# Mutating a nanobody against a Bacillus toyonensis amidase

The target is an N-acetylmuramoyl-L-alanine amidase family protein from Bacillus toyonensis.

Target sequence: MLTGWQQINGSWYYLNSEGAMLAGWQQINGSWYYLISSGGMLKNNFFDLPDGKVYYFNNDGVMLTGWFQQSGGWYYANGSGEILKEWQYINGNWYYLNPFTFRMHANGWDNLPKDNIANYYYFESDGKMRTQPITQFGRTYYFDGNGRCTNMD

Starting nanobody, numbered sequentially along the chain: QVQLVESGGGLVQAGGSLRLSCAASGFTIDVWRMEWYRQAPGKEREGIAQLAPEGHGTRYADSVKGRFTISRDNAKNTVYLQMNSLKPEDTAVYYCNVEDVLGDSGNEEYWGQGTQVTVSA

The predicted pose of the binder on its target:
């Protein structure tokens, strides 16, 4: 009788101690996995799951949490693994996470809506929203306490 | 072997509608991630619609949200892109893309040949 992780026709499945194929969310050896209804393990991508949330599983099928890098971009999952998007306050700093790609915005200016009002924001190379003045090409730009540029015109 | 065949492109007046089809063979569309991309002349290819495995959700780029709908017909093993309220800016080659999200050697993805959509003013 087969048990544990099994590779069948190129896909990974998990069988419990009774040989039954598991489905849905599973915690195995301290890591979280998602097995679709036919039993196959999700991996190496972002997935919209039945709870209406998006998750990322690495190459081993492990659900990631916190900051992680993929294909040259940064992404953030909360403690439950939910991929966050749009404006997020993380560890004392504001970030913008693209709502289609989930990628952290960084390294420059963006015109973005916040609280339903579009304004210009500047993001550092590590994605942190800037609130201190920045001088570029002889002009100094100022921000209010919410990061909105007050003199973009 | 995995194959994708797009159809349904053509010339349409602004404000009109088109329905693109992507017929799949060599896999079942409810298990793999299905996406539509487009590439306008002189621009980079952009993702515009995504259908999660098992139909758990859809996502759209802001430029098409509310106008385009991705769907599937599992009996025909076909994915659709319904495009409404078309604008000249929607003129592009549209590509169907699928990803095997369950395979051992990481995600493998496959592309169709593309279908031209031209929206006249």
């Amino acid at each position: 009788m087969l048990t544990g992780w099994q590779q069948i026709n190129g896909s990974w499945y998990y069988l419990n101690s009774e040989g039954a194929m598991l489905a849905g969310w599973q915690q195995i050896n301290g890591s979280w996995y998602y097995l679709i209804s036919s039993g196959g393990m999700l991996k190496n991508n972002f997935f919209d799951l039945p709870d209406g949330k998006v998750y990322y599983f690495n190459n081993d099928g492990v659900m990631l949490t916190g900051w992680f890098q993929q294909s040259g971009g940064w992404y953030y999952a909360n403690g439950s693994g939910e991929i966050l998007k749009e404006w997020q306050y993380i560890n004392g700093n504001w970030y913008y996470l693209n709502p289609f790609t989930f990628r952290m915005h960084a390294n420059g200016w963006d015109n973005l809506p916040k609280d339903n009002i579009a304004n210009y924001y500047y993001f550092e190379s590590d994605g942190k929203m800037r609130t201190q003045p920045i001088t570029q090409f002889g002009r100094t730009y100022y921000f209010d306490g919410n990061g909105r540029c007050t003199n973009m015109d | 072997q995995v194959q994708l065949v797009e159809s349904g492109g053509g010339l349409v007046q602004a404000g009109g509608s088109l329905r693109l089809s992507c017929a799949a063979s060599g896999f079942t569309i409810d298990v793999w991630r299905m996406e539509w991309y487009r590439q306008a002349p002189g621009k980079e290819r952009e993702g515009i619609a995504q259908l999660a495995p098992e139909g758990h959700g859809t996502r759209y780029a802001d430029s098409v949200k509310g106008r385009f709908t991705i769907s599937r017909d599992n009996a025909k093993n076909t994915v659709y892109l319904q495009m409404n309220s078309l604008k000249p800016e929607d003129t592009a080659v549209y590509y169907c893309n699928v990803e095997d999200v369950l395979g051992d050697s990481g995600n493998e993805e496959y592309w169709g040949q593309g279908t031209q959509v031209t929206v006249s003013a």

Every structure and binding outcome here is predicted, and none has been measured.

## Mutant 1: I48T, A52S

Both mutations go into the starting nanobody, I48T in the framework and A52S in CDR2. The start has no reliable pose, so neither old residue has contacts to report.

The predicted affinity improves, making this the best design so far. T48 grazes the target's F100, while S52 rests against the target's D48 and hydrogen bonds to it. A hydroxyl suits a carboxylate, though either mutation could be responsible.

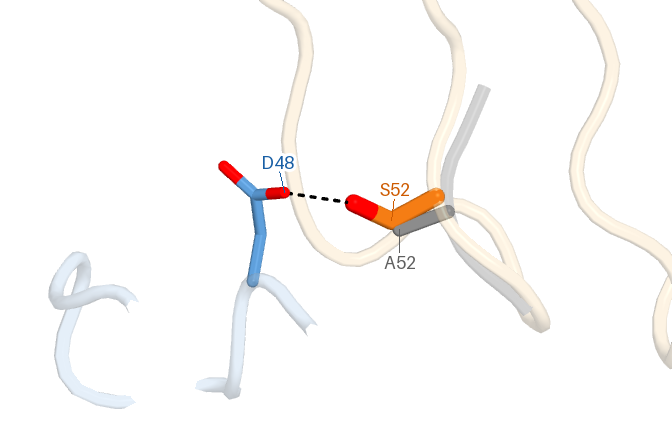
A52S beside the target's D48, with the old side chain gray, the new one orange and target residues blue. The close-ups each come from a single predicted structure, whose polar contacts are dashed; the description keeps to bonds found in a majority of the models.

## Mutant 2: G47Y, G103R, D104Y

Framework G47 brushes the target's F100. In CDR3, the backbone of G103 hydrogen bonds to the target's K43, while D104 forms a salt bridge with that lysine and hydrogen bonds to the target's Q7 and G10.

In the modelled complex, this mutant binds far less favorably than the best design so far and is dropped. It has no dependable pose. Swapping two glycines for bulky residues may crowd the interface, and tyrosine cannot keep the salt bridge.

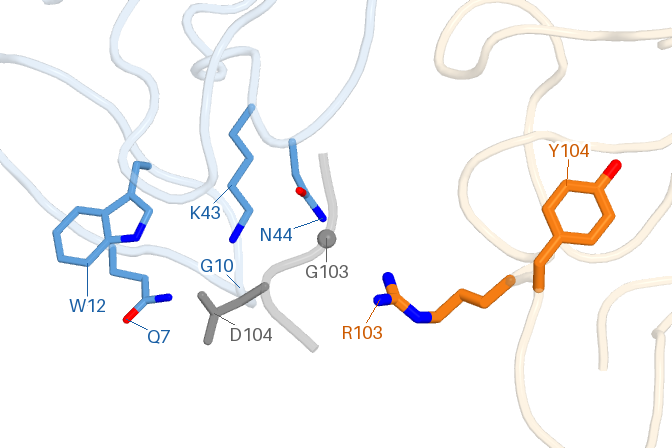
D104Y and G103R laid onto the earlier pose, near the target's Q7, G10, W12, K43 and N44.

## Mutant 3: L102M, N107Y

In CDR3, L102 lies against the target's I36 and makes a backbone hydrogen bond to the target's S11. N107 only skims the target's N44.

Carrying both mutations, the nanobody is predicted to bind worse, so neither is kept. Its placement becomes uncertain, and the old contacts don't explain why.

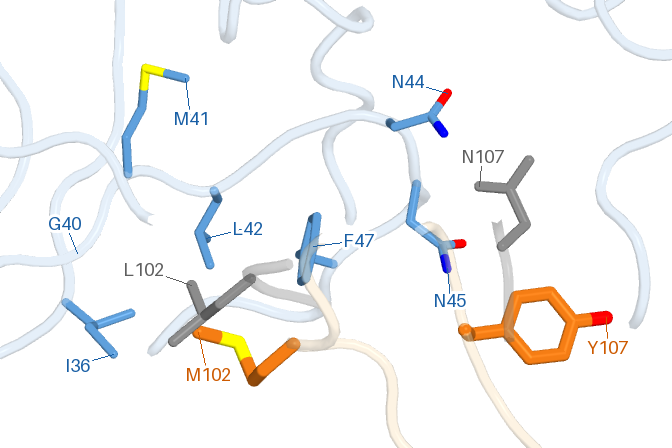
L102M and N107Y with the target's I36, L42, N44 and F47.

## Mutant 4: P53M

P53, in CDR2, sits against the target's F47.

The model reports impaired binding, and proline stays. No clear pose emerges. Methionine is a reasonable partner for an aromatic ring, so contact chemistry alone doesn't account for this.

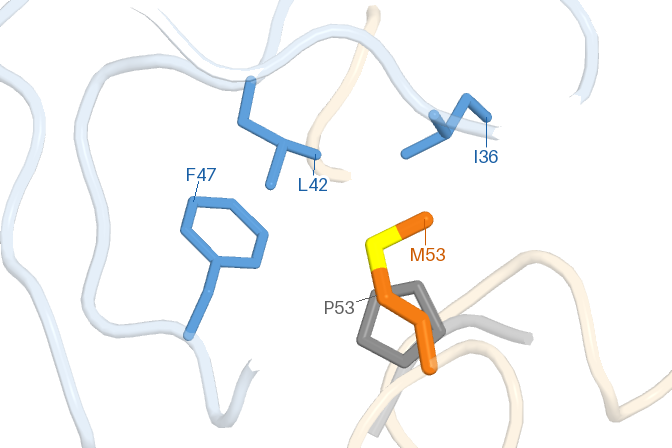
P53M near the target's I36, L42 and F47.

## Mutant 5: A49H, D104L, N107Y

Framework A49 lightly touches the target's F100, and N107 the target's N44. D104 holds its polar contacts with the target's Q7, G10 and K43.

Predicted affinity falls far below the best design so far, and the mutant is discarded. The pose is again unresolved. Leucine can make none of aspartate's polar side-chain contacts, which may contribute, but the three mutations can't be separated.

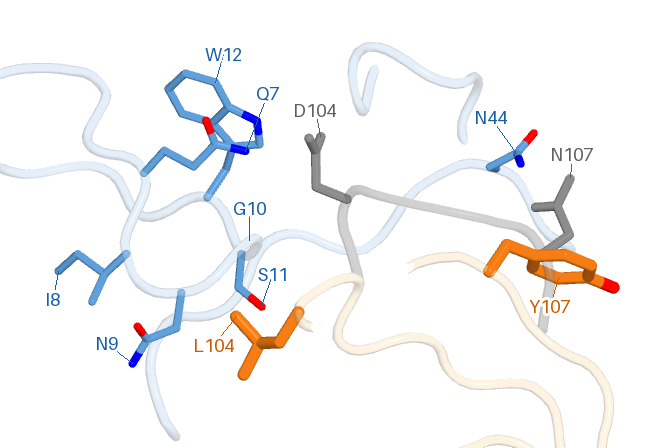
D104L and N107Y laid onto the earlier pose, near the target's Q7, G10, W12 and N44.

## Mutant 6: A49N, P53L, L102N

The nanobody's A49, P53 and L102 meet the target's F100, F47 and I36, respectively, all of them hydrophobic.

This mutant is modelled to bind far less favorably and goes no further. It lacks a trustworthy pose, perhaps because two polar asparagines now occupy positions that faced greasy side chains.

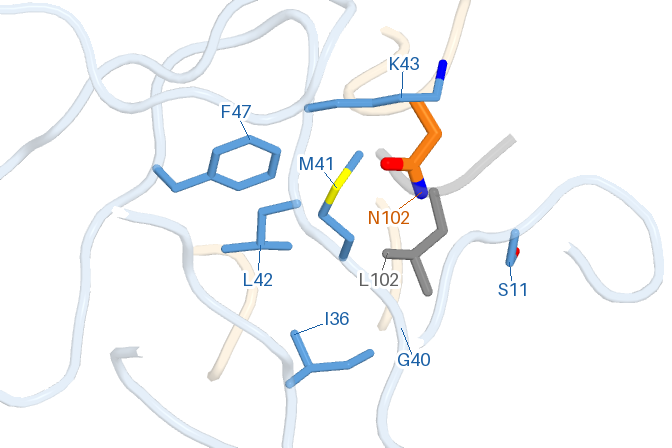
L102N among the target's S11, I36, L42 and F47.

## Mutant 7: D30E, Q50R, P53M

D30, in CDR1, makes no lasting contact. In CDR2, Q50 grazes the target's D48, and P53 leans on the target's F47.

With these three mutations, the nanobody is predicted to bind better and becomes the best design so far. E30 remains out of contact. R50 lies along the target's F100 and hydrogen bonds to its backbone, while M53 reaches both L42 and F47 on the target.

Elsewhere, the nanobody's E54 and R59 lose their packing against the target's I36 and F100. Its R59 and D62 also approach like charges, the target's K85 and E86. The new contacts apparently outweigh these costs. Since P53M alone was a setback, any benefit from it seems to depend on its companions, most plausibly R50.

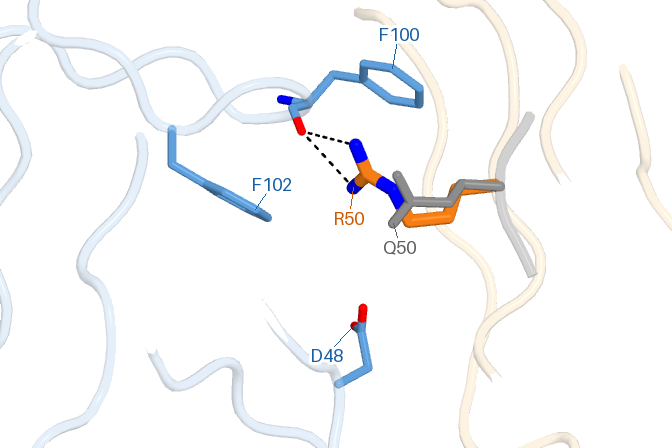
Q50R with the target's D48, F100 and F102.

## Mutant 8: S52K

The nanobody's S52 nestles against the target's D48 and hydrogen bonds to it.

The model predicts severely impaired binding, so serine stays. There is no convincing pose. Lysine offers the opposite charge to aspartate, but it is probably too long for a spot that serine fits closely.

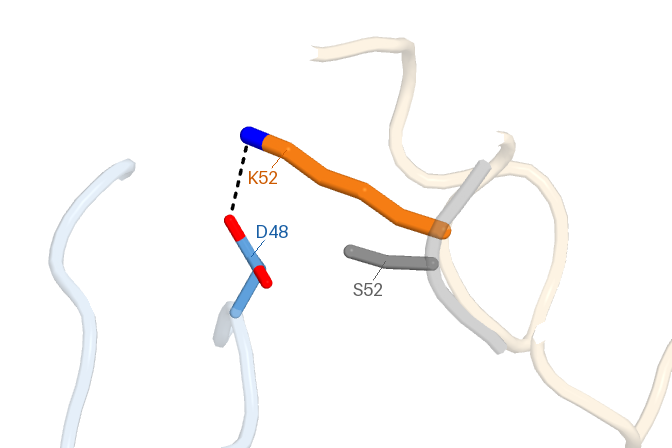
S52K next to the target's D48.

## Mutant 9: R50K

The nanobody's R50 presses against the target's F100 and hydrogen bonds to its backbone.

Predicted affinity declines steeply, and arginine is retained. The pose becomes unreliable even though the charge is unchanged. This suggests that the site needs arginine's reach and its flat guanidinium group, which can both pack and donate hydrogen bonds.

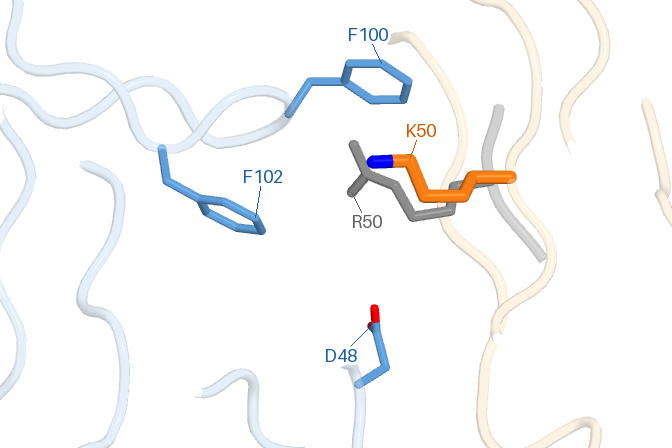
R50K with the target's D48, F100 and F102.

## Mutant 10: G47R, S52D, G103S

The nanobody's G47 brushes the target's F100, and S52 hydrogen bonds to the target's D48. G103 now only skims the target's G10 and K43.

In the modelled complex, this mutant binds less favorably and is set aside. Its position is uncertain. An aspartate facing the target's D48 could be repelled, although losing either glycine may also matter.

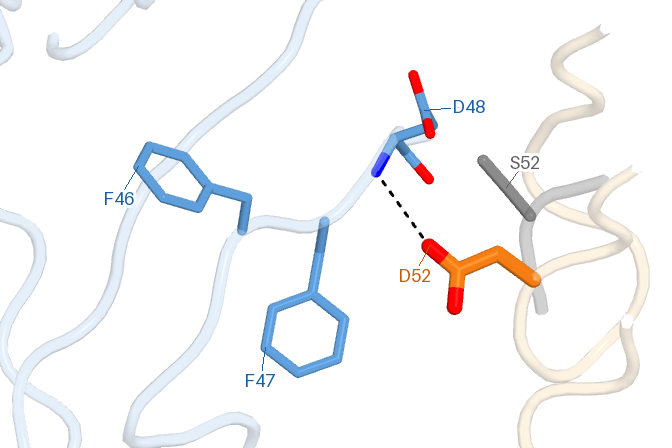
S52D near the target's F46, F47 and D48.

## Mutant 11: E99Q, L102M, D104T

All three mutations are in CDR3. E99 hydrogen bonds to the target's N45, and L102 contacts the target's S11 and I36. D104 bonds to the target's Q7 and rests on G10, but no longer has its salt bridge.

Carrying this trio, the nanobody is predicted to bind better and takes over as the best design so far. Q99 and T104 barely reach the target's N45 and G10, respectively, while M102 spreads across the target's I36, G40 and L42. Broader hydrophobic packing may repay the lost hydrogen bonds. No mutant isolates L102M, however, and it was also part of the weaker mutant 3.

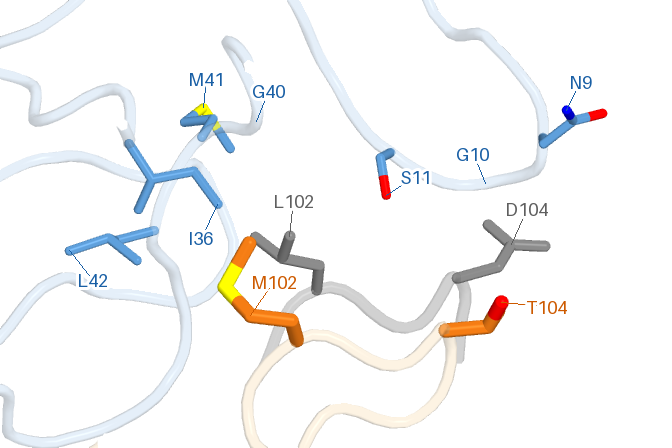
L102M and D104T with the target's G10, I36, G40 and L42.

## Mutant 12: G47Y, S52G, N107R

The nanobody's G47 is at the edge of the target's F100, and S52 bonds to the target's D48. N107 grazes the target's N44 and N45.

The model indicates heavily impaired binding, and all three mutations are dropped. No firm pose is found. Glycine removes the hydroxyl at position 52, and tyrosine may be too large at 47.

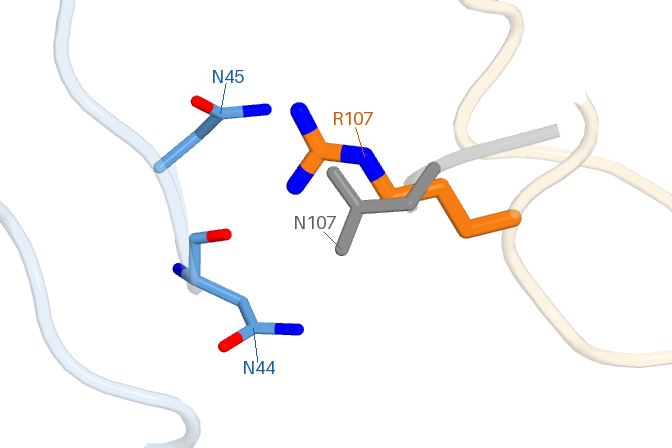
N107R laid onto the earlier pose, beside the target's N44 and N45.

## Mutant 13: G47I, M102L

The nanobody's G47 just touches the target's F100, while M102 covers the target's I36, G40 and L42.

Predicted affinity drops sharply, leaving the best design so far unchanged. The pose is again unclear. Leucine served at 102 in earlier leading designs, so suspicion falls on G47I, though giving up methionine's packing could contribute.

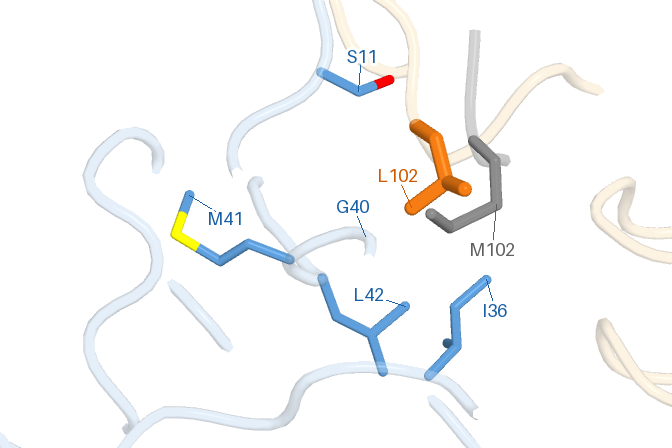
M102L with the target's S11, I36, G40 and L42.

## Mutant 14: S52T, T104I

The nanobody's S52 hydrogen bonds to the target's D48, and T104 has only a glancing contact with the target's G10.

This mutant is modelled to bind less favorably and is not kept. I104 gains packing against the target's N9 and G10. T52 still touches the target's D48 but loses the hydrogen bond, and the nanobody's R59 loses its bond to the backbone of the target's G52. Threonine's extra methyl may upset the local fit by more than the new packing repays.

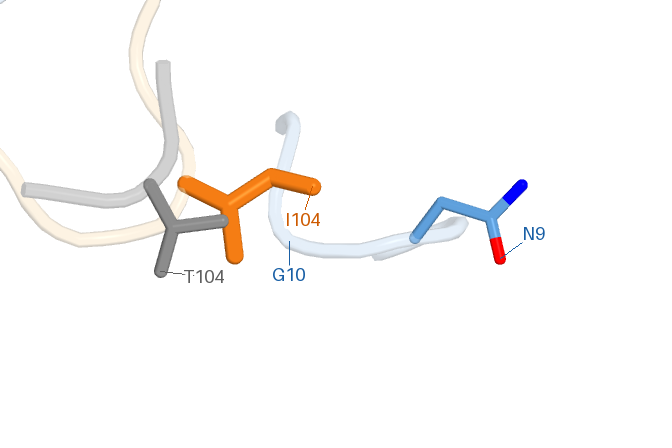
T104I beside the target's N9 and G10.

## Mutant 15: N107Y

N107, in CDR3, sits at the fringe of the target's N44 and N45.

With tyrosine here, the nanobody is predicted to bind better, giving a new best design so far. Y107 has no persistent target contact, so the contacts don't explain the gain. The same mutation appeared in mutants 3 and 5, a reminder that a losing combination says little about each member.

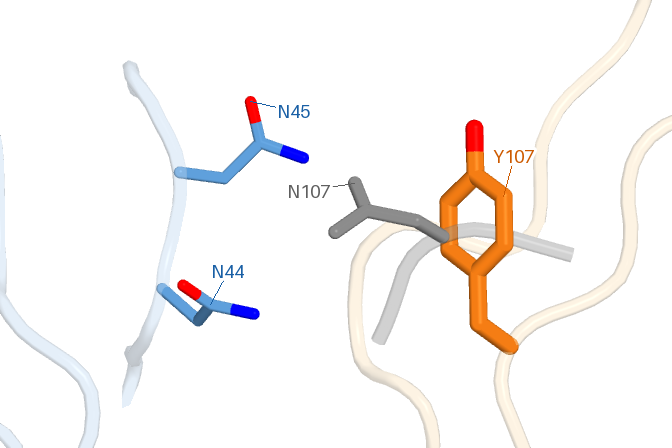
N107Y near the target's N44 and N45.

## Mutant 16: T48Y, R50Y

Framework T48 brushes the target's F100. The nanobody's R50 packs against that same residue and bonds to its backbone.

The model gives greatly impaired binding, and the pair is rejected. No reliable pose remains. Tyrosine probably cannot reproduce arginine's contacts, consistent with R50K, and a ring at 48 may add crowding.

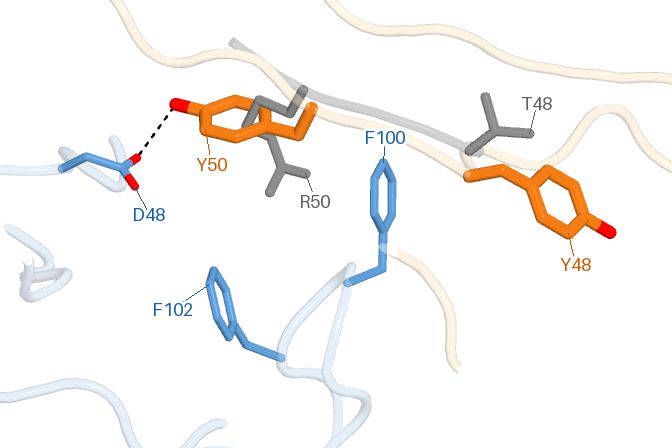
R50Y and T48Y with the target's D48, F100 and F102.

## Mutant 17: I29F

I29, in CDR1, has no sustained contact with the target.

Predicted affinity improves, and the mutation is kept. F29 makes no sustained contact either. It might help shape its loop, but the interface offers no direct explanation.

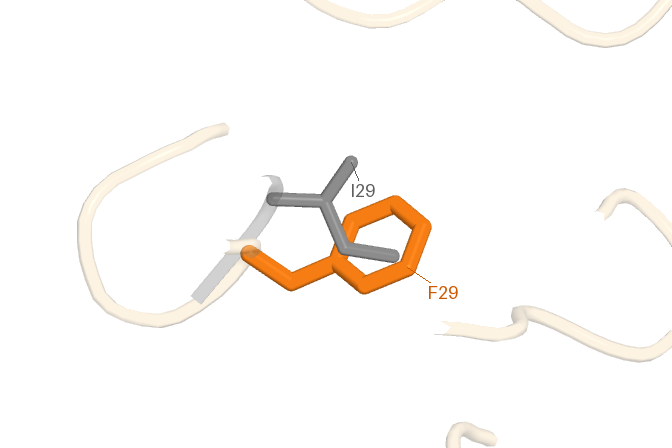
I29F, with no target residue close enough to draw.

## What this target wants from a binder

Mutant 17 is the best design overall, carrying I29F, D30E, I48T, Q50R, A52S, P53M, E99Q, L102M, D104T and N107Y. It is predicted to bind far better than the start, with a confidently modelled interface.

Final sequence: QVQLVESGGGLVQAGGSLRLSCAASGFTFEVWRMEWYRQAPGKEREGTARLSMEGHGTRYADSVKGRFTISRDNAKNTVYLQMNSLKPEDTAVYYCNVQDVMGTSGYEEYWGQGTQVTVSA

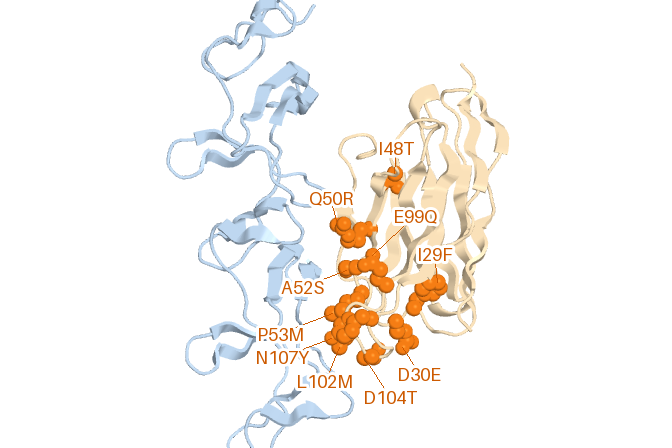
The final complex, with the target pale blue, the nanobody pale orange and side chains that differ from the start as orange spheres.

The predictions favor hydrophobic side chains over the target's I36, L42 and F47, supplied here by the nanobody's M53, V101 and M102. They favor arginine at nanobody position 50, against the target's F100. They also favor serine at 52, which fits against the target's D48, although its hydrogen bond is absent from the final model.

Several unmutated residues complete the predicted interface. The nanobody's R33 hydrogen bonds to the target's N45 and F46 backbone, and its H56 rests on the target's L49 and P50. Its R59 and K65 form salt bridges with the target's D48 and E86, respectively, and its D62 bonds to the target's Y96. Away from steady contact, the predictions prefer aromatic residues at nanobody positions 29 and 107.

The clearest things to avoid are lysines at nanobody positions 50 and 52, each a large predicted loss on its own. Every mutant that replaces the nanobody's G47, A49 or G103 also fares worse, though always alongside other mutations, so the predictions tentatively favor keeping those residues small.